# Reshaping a minibinder against a LytTR family regulator

Let's begin with a tyrosine. It sits on a helix of our target, a LytTR family transcriptional regulator from Taibaiella lutea, just after an arginine and a serine. Its ring offers a surface to lean on, and its hydroxyl can make a hydrogen bond.

Here is the target, possibly a single domain of the protein: MSNDTTNKSFSRHLENNRELFIKTGVRYEKLDLTNLLFVQTEGKYIALHFKDGKRLLRVSLVNFLKESSHLNLIRIHKGFAINTDYINSYTSQEVTVLDNEIPIGRSYKGNWVNYLNKTNKKNLGR

And here is our 90-residue starting binder: DDDDDVEYVRYRITEIDDDTYRFEFVEIIILPTPLPSYAYTENGTTYYLINLDELEPDDDDDDSVDVVYDGNLYRATFTDNGGVILTRIQ

Predicted structure:
Amino acid sequence: MSNDTTNKSFSRHLENNRELFIKTGVRYEKLDLTNLLFVQTEGKYIALHFKDGKRLLRVSLVNFLKESSHLNLIRIHKGFAINTDYINSYTSQEVTVLDNEIPIGRSYKGNWVNYLNKTNKKNLGR
Amino acid sequence: DDDDDVEYVRYRITEIDDDTYRFEFVEIIILPTPLPSYAYTENGTTYYLINLDELEPDDDDDDSVDVVYDGNLYRATFTDNGGVILTRIQ
């Protein structure tokens, strides 16, 4: 039996939506990532920091970022990735995501500088 | 655990003088196979690839580290643009 349009609808939904299915026991639960501010490593877990709370997932930050490529997350520290949609301000050593100060890791500083260069170029227009 | 992809930072190396190298940030690369840090030359340009999987989160805040490169001891100092300056120690 052909499943003609289901794959395309599923792909567009995943690409255009801030949703992720995660496994909790034997059940998969849908997680809305729209209000995700930043992600922090915590041992074998990552902590997803939302406006309204925190959720733990047993996955590496690297693999989470690969599965969340449809979000505007950038890795700026060995222990942190931030959602650029919620950046309020920054210094040479940290980025403020709403009211959270997130450090810029020395090994990831170039990744942050590249983001700034792309963003400043777009915002200034020319 | 050990099945996860590994992050590497790639630098472009420029010799400033006999005692100093500049490592310019190029990109962060994700590879499926863990490799130790190493230097290589491609099309006349020398690069250095550093395995970030061995970095602990609290160690990513260091301002400088001492490293051995090409048989000599250097102090690696991180720059504001995301690069590194290696200055020979002895």
């Amino acid at each position: 039996m052909s499943n003609d349009t289901t794959n395309k609808s599923f792909s567009r939904h995943l690409e255009n939506n801030r949703e992720l299915f995660i496994k909790t026991g034997v059940r998969y639960e849908k997680l809305d990532l729209t209000n995700l501010l930043f992600v922090q490593t915590e041992g074998k877990y990552i902590a997803l920091h939302f406006k309204d709370g925190k959720r733990l997932l047993r996955v590496s930050l690297v693999n989470f970022l690969k599965e969340s490529s449809h979000l505007n997350l950038i890795r700026i520290h060995k222990g942190f990735a931030i959602n650029t949609d919620y950046i309020n301000s920054y210094t040479s050593q940290e980025v403020t995501v709403l009211d959270n100060e997130i450090p810029i890791g020395r090994s990831y500083k170039g990744n942050w500088v590249n983001y700034l260069n792309k963003t400043n170029k777009k915002n200034l227009g020319r | 655990d050990d099945d996860d992809d590994v992050e590497y930072v790639r630098y472009r190396i420029t010799e400033i003088d006999d005692d100093t190298y500049r490592f310019e940030f190029v990109e962060i690369i994700i590879l499926p196979t863990p490799l130790p840090s190493y230097a290589y030359t491609e099309n006349g340009t020398t690069y250095y690839l550093i395995n970030l999987d061995e970095l602990e989160p609290d160690d990513d805040d260091d301002d400088s580290v001492d490293v051995v490169y090409d048989g000599n001891l250097y102090r690696a100092t991180f720059t504001d643009n995301g690069g590194v300056i290696l200055t020979r120690i002895q």

That tyrosine is the target's Y108, and its surroundings include the positively charged K66, R75, K78 and R106. Every structure and binding outcome you'll meet is computed, not measured. A script picks the swaps, and each variant is built on, and compared with, the best design so far, which I'll call the incumbent. Swaps always refer to binder residues.

## F25->Y, D53->R and D80->Y

Versus the starting design, the variant with F25->Y, D53->R and D80->Y is predicted to bind worse. Originally, F25 on the binder's second strand lies against the target's G110, N111 and N114, while the two loop aspartates only graze the target. The variant cannot be placed reliably. An arginine beside the target's K78 might be repelled, but any of these swaps could be responsible.

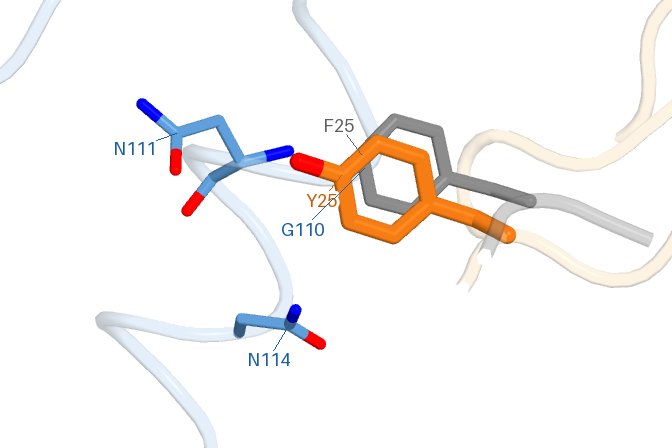
F25->Y beside the target's G110, N111 and N114, with the old side chain gray, the new one orange and the target's residues blue. Here and below, any dashes link polar atoms that lie close in one sampled model; the text counts only contacts that most of the models share.

## D5->Y and N81->D

We change the binder with D5->Y and N81->D, and the predicted outcome is an improvement. Loop residue 5 gives up a salt bridge to the target's K66. As tyrosine, it rests against V62, N63 and K66, and its backbone hydrogen-bonds to N63. Residue 81 skims the target's G110 and V113 either way. The ring's broader contact is the likelier explanation, though the swaps aren't separated. Both go forward.

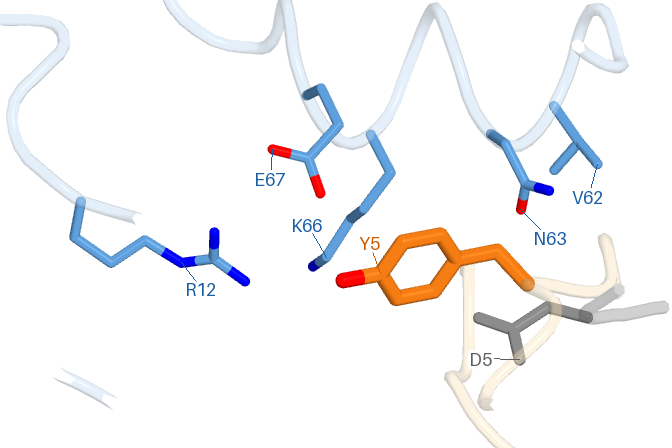
D5->Y with the target's R12, V62, N63, K66 and E67.

## I30->D

Next we evaluate I30->D, and this binder is expected to bind more weakly than the incumbent. On the second strand, isoleucine nestles against the target's V62 and K66; with aspartate, no dependable arrangement emerges. You might think a nearby lysine would welcome an acid, but this spot seems to need a nonpolar side chain.

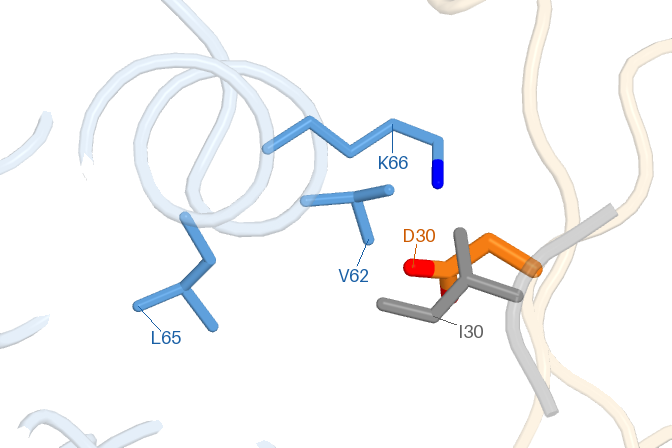
I30->D with the target's V62, L65 and K66.

## E56->L

Upon E56->L, the complex is predicted to form about as readily. This loop glutamate lies against the target's K78 and hydrogen-bonds to S107. Leucine bonds to S107 through its backbone, while the binder's D58 picks up contacts with K78, G105 and R106. The loop apparently compensates, and we keep the incumbent.

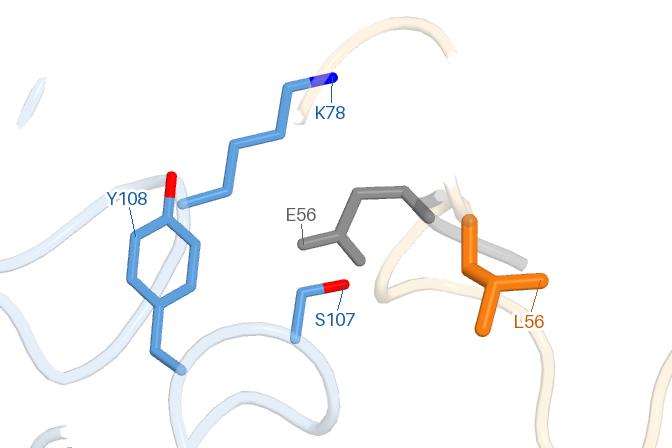
E56->L with the target's K78, S107 and Y108.

## E7->Y and L55->A

Under E7->Y and L55->A, modelled binding is impaired. On the first strand, E7 forms a salt bridge with the target's R75 and a hydrogen bond with Y108. Tyrosine touches V62, R75 and Y108 but makes neither bond. Loop residue 55 loses its faint contact with the target's S107, and the binder's V26 loses a backbone hydrogen bond to N114. The missing charge pair is a plausible cause, though not an isolated one.

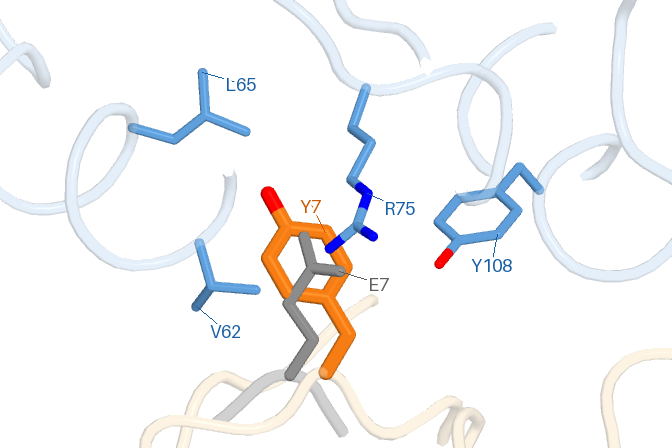
E7->Y with the target's V62, L65, R75 and Y108.

## E7->R, L52->E and F78->I

If we introduce E7->R, L52->E and F78->I, the computed verdict is severe impairment, with no trustworthy placement. In the incumbent, E7 pairs with the target's R75, loop residue L52 leans on S107 and Y108, and F78, on the sixth strand, lies against R106. Arginine facing arginine suggests repulsion, but we have disturbed three interface positions at once.

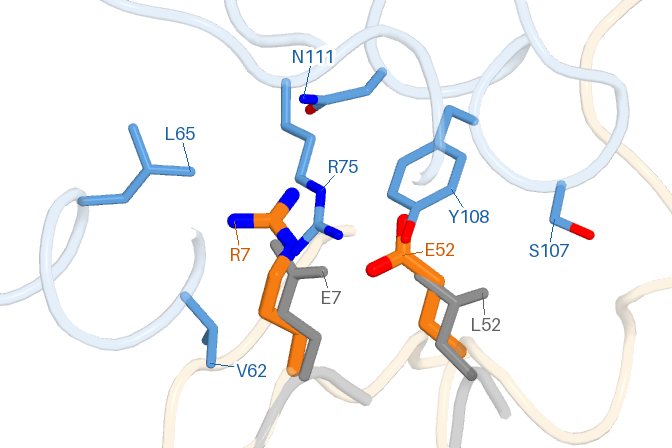
E7->R and L52->E, laid onto the earlier design's pose, with the target's V62, L65, R75, S107, Y108 and N111.

## Y5->E, E56->I and F78->L

Versus the incumbent, Y5->E with E56->I and F78->L gives worse predicted binding. Residue 5 trades its broad contact and backbone hydrogen bond for a salt bridge to the target's K66. Residue 56 leaves K78 and S107 for R106, which residue 78 still touches. The binder's L52 slips off Y108, although E7 and D53 gain contacts. This fits a preference for a ring over an acid at position 5, without proving it.

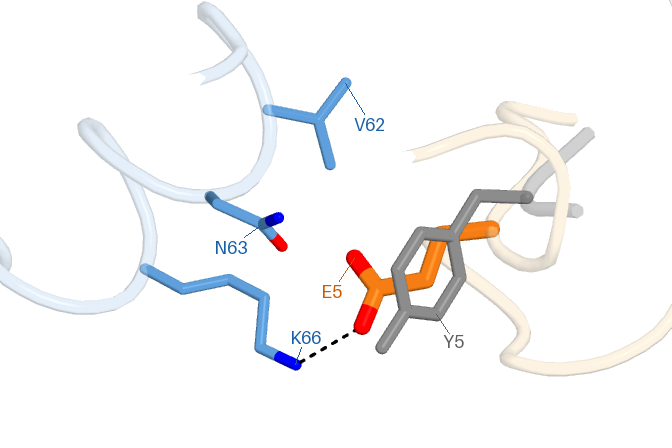
Y5->E, with the old binder laid onto the new pose, beside the target's V62, N63 and K66.

## D3->T and L52->Q

Now we make D3->T and L52->Q, and the computed result is an improvement. Loop residue 3 goes from no steady contact to brushing the target's N63. At 52, glutamine keeps leucine's contact with Y108 and adds hydrogen bonds to S107, including its backbone. An amide can satisfy polar groups that leucine merely covers, which probably helps, though threonine may contribute. This is our new incumbent.

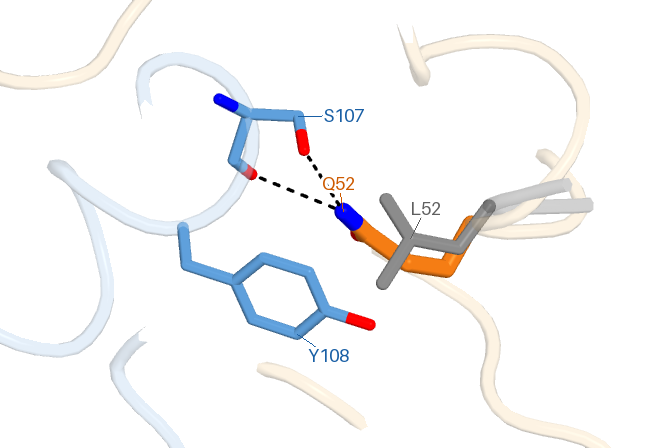
L52->Q with the target's S107 and Y108.

## Q52->E and F78->H

We evaluate Q52->E with F78->H, and this binder is predicted to bind far more weakly. Its position on the target becomes uncertain. Glutamate has glutamine's shape but cannot donate a hydrogen bond, which may matter at the target's S107. Histidine, meanwhile, offers R106 and S107 a smaller, more polar ring than phenylalanine does. Either could hurt.

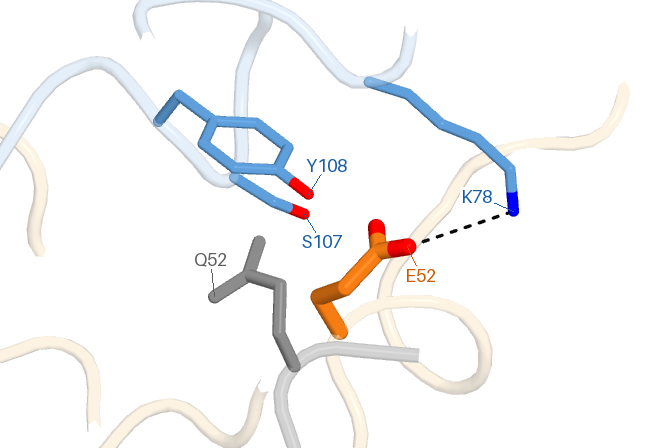
Q52->E with the target's K78, S107 and Y108.

## E24->T

Upon E24->T, the modelled complex forms about as readily as before. Neither side chain at this second-strand position makes lasting contact with the target, so the result is unsurprising. The incumbent stays.

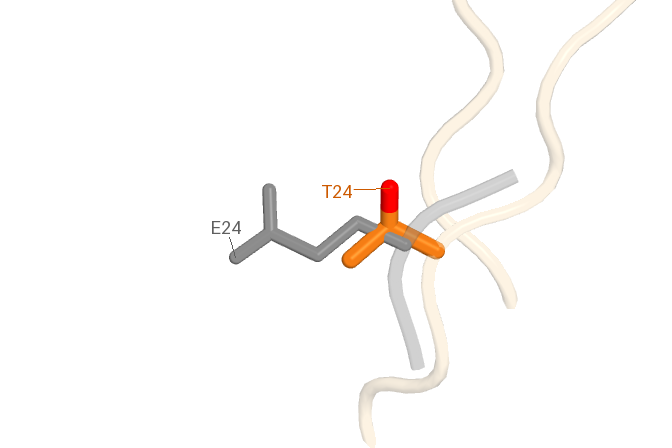
E24->T, with no target residue close enough to be drawn.

## V26->N

Predicted binding under V26->N is impaired. Valine only grazes the target's N114, and asparagine has no steady partner. But look further along: the binder's E7 stops packing against R75, and I28 against Y108. Valine suits a beta strand better than asparagine does, so it may be holding other residues in place.

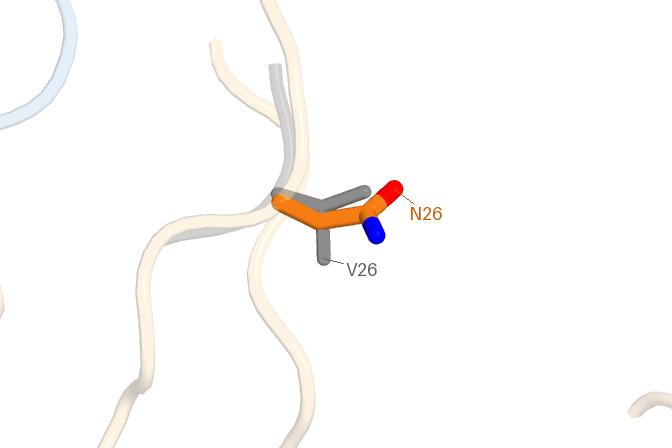
V26->N, with no target residue near enough to show.

## D61->T, D63->S and G82->F

If D61->T, D63->S and G82->F go in, the predicted verdict is a large impairment, and no convincing complex emerges. Beforehand, both loop aspartates sit at the fringe of the target's R106, and G82, on the seventh strand, just reaches K109 and G110. Removing acids near an arginine could weaken attraction, and a ring may not fit where glycine does. We can't separate those possibilities.

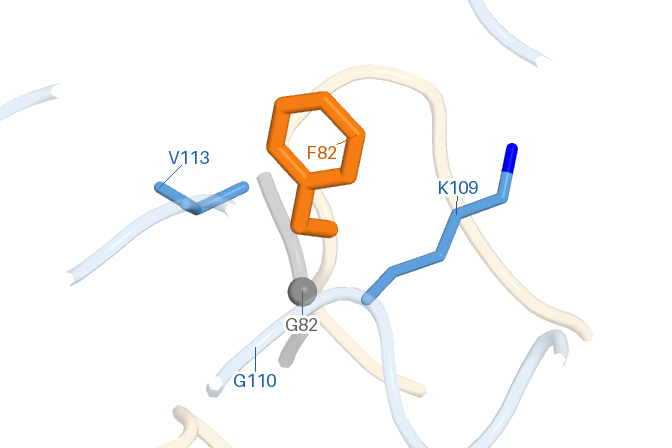
G82->F with the target's K109, G110 and V113.

## I28->S

Versus the incumbent, I28->S is predicted to bind better. On the second strand, isoleucine presses against the target's Y108 and N111, whereas serine hardly reaches N111. The binder's E7 also loses its packing against V62 and R75 and its hydrogen bond to Y108. The contacts don't explain this gain, but the swap stands alone, and we carry it forward.

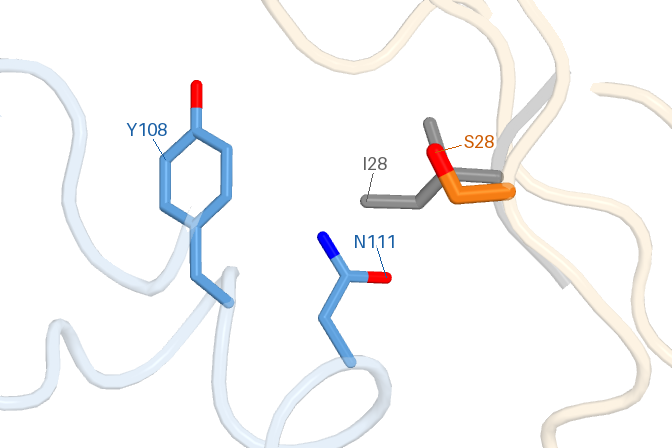
I28->S with the target's Y108 and N111.

## L55->S, D60->F and D80->S

The next change is L55->S, D60->F and D80->S, all in loops, and the expected outcome is a decline. Phenylalanine settles against the target's R106, which aspartate only skims, while residues 55 and 80 stay marginal. The whole binder shifts: E7 gains a hydrogen bond to the target's N111, but Q52 and E56 lose hydrogen bonds to S107, and F78 leaves it too. That loosened grip may outweigh the gains.

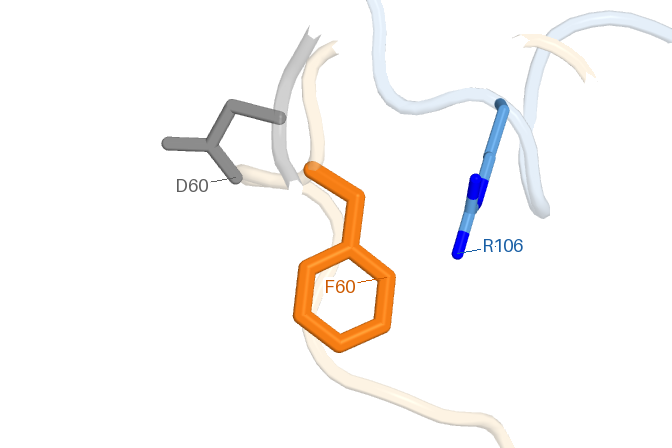
D60->F with the target's R106.

## L55->E

We evaluate L55->E alone, and the variant is computed to bind far more weakly. Both side chains make only glancing contact with the target's S107, yet the binder moves again. E7 gains the bond to N111, Q52 loses a hydrogen bond to S107, and E56 comes off K78. Since alanine and serine here also appear in losing variants, I suspect leucine supports the shape of this loop.

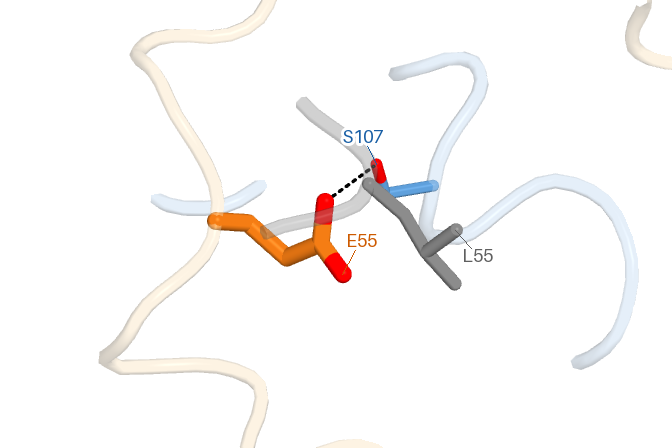
L55->E, with the old binder laid onto the new pose, beside the target's S107.

## Y5->D, S28->E and Q52->L

Upon Y5->D, S28->E and Q52->L, the complex is predicted to form far less readily, with no well-defined placement. We remove the ring lying on the target's N63 and K66 and the amide bonded to S107, and put a longer, charged side chain near N111. Two swaps reverse parts of earlier gains, but we can't apportion the loss.

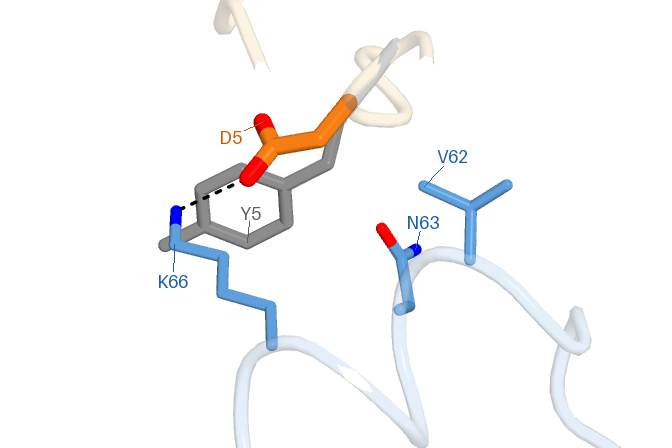
Y5->D with the target's V62, N63 and K66.

## Y11->F, D62->A and F78->Y

Under Y11->F, D62->A and F78->Y, computed binding is improved. Residue 11, on the first strand, stays out of contact. Loop residue 62 keeps its hydrogen bond to the target's R106, which comes from the backbone and needs no aspartate. Residue 78 still rests on R106 and S107. These unchanged contacts don't reveal the source of the gain, and all three swaps are kept.

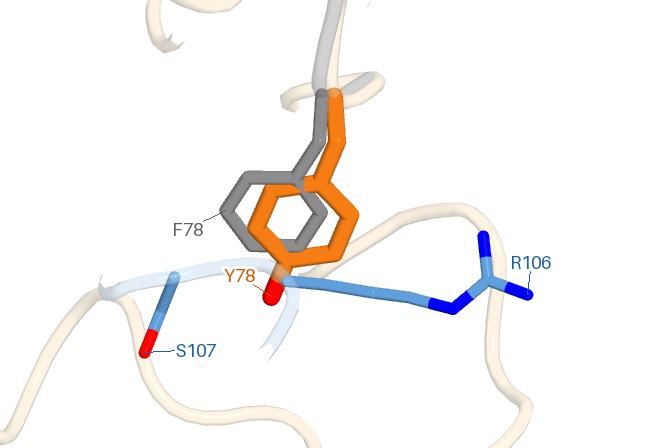
F78->Y with the target's R106 and S107.

## The resulting design

That last variant is our best overall, with a confidently modelled interface and far better predicted binding than the start. It carries D3->T, D5->Y, Y11->F, I28->S, L52->Q, D62->A, F78->Y and N81->D.

Here is its sequence: DDTDYVEYVRFRITEIDDDTYRFEFVESIILPTPLPSYAYTENGTTYYLINQDELEPDDDDADSVDVVYDGNLYRATYTDDGGVILTRIQ

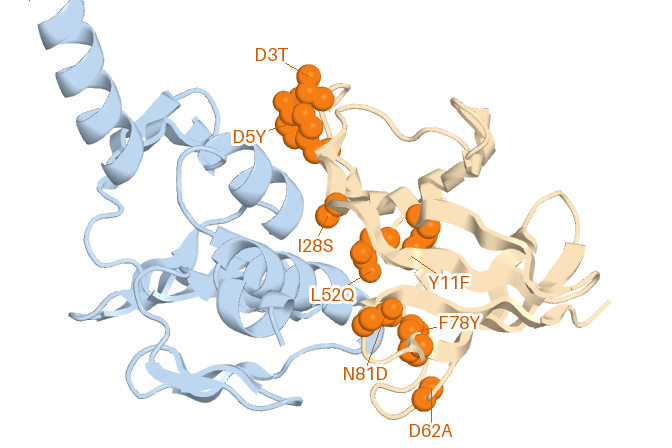
The whole final complex, with the target pale blue, the binder pale orange and side chains that differ from the start as orange spheres.

## What this target wants

So what do the predictions favor? Along the target's helix from V62 to K66, they favor packing: tyrosine at binder position 5 and nonpolar isoleucine at 30. Variants with acids at either position fare worse, despite the lysine.

Around the target's S107 and Y108, they favor a neutral amide at binder position 52 and small serine over isoleucine at 28. The best design also lays Y78 against the target's R106 and S107, and F25 against G110, N111 and N114, though neither ring is tested alone.

Acids appear useful where they meet a partner. In the final model, the binder's E7 pairs with the target's R75, D60 with K78, and D63 with R106, which also bonds to the backbone of binder residues 61 and 62. The binder's E56 touches K78 and S107, but leucine serves about as well there.

Finally, the predictions argue against adding negative charge simply because the site is positive: every variant introducing glutamate at binder position 28, 52 or 55 does far worse, though only 55 is isolated. And they favor keeping the binder's V26 and L55, which hardly meet the target but seem to position the residues that do.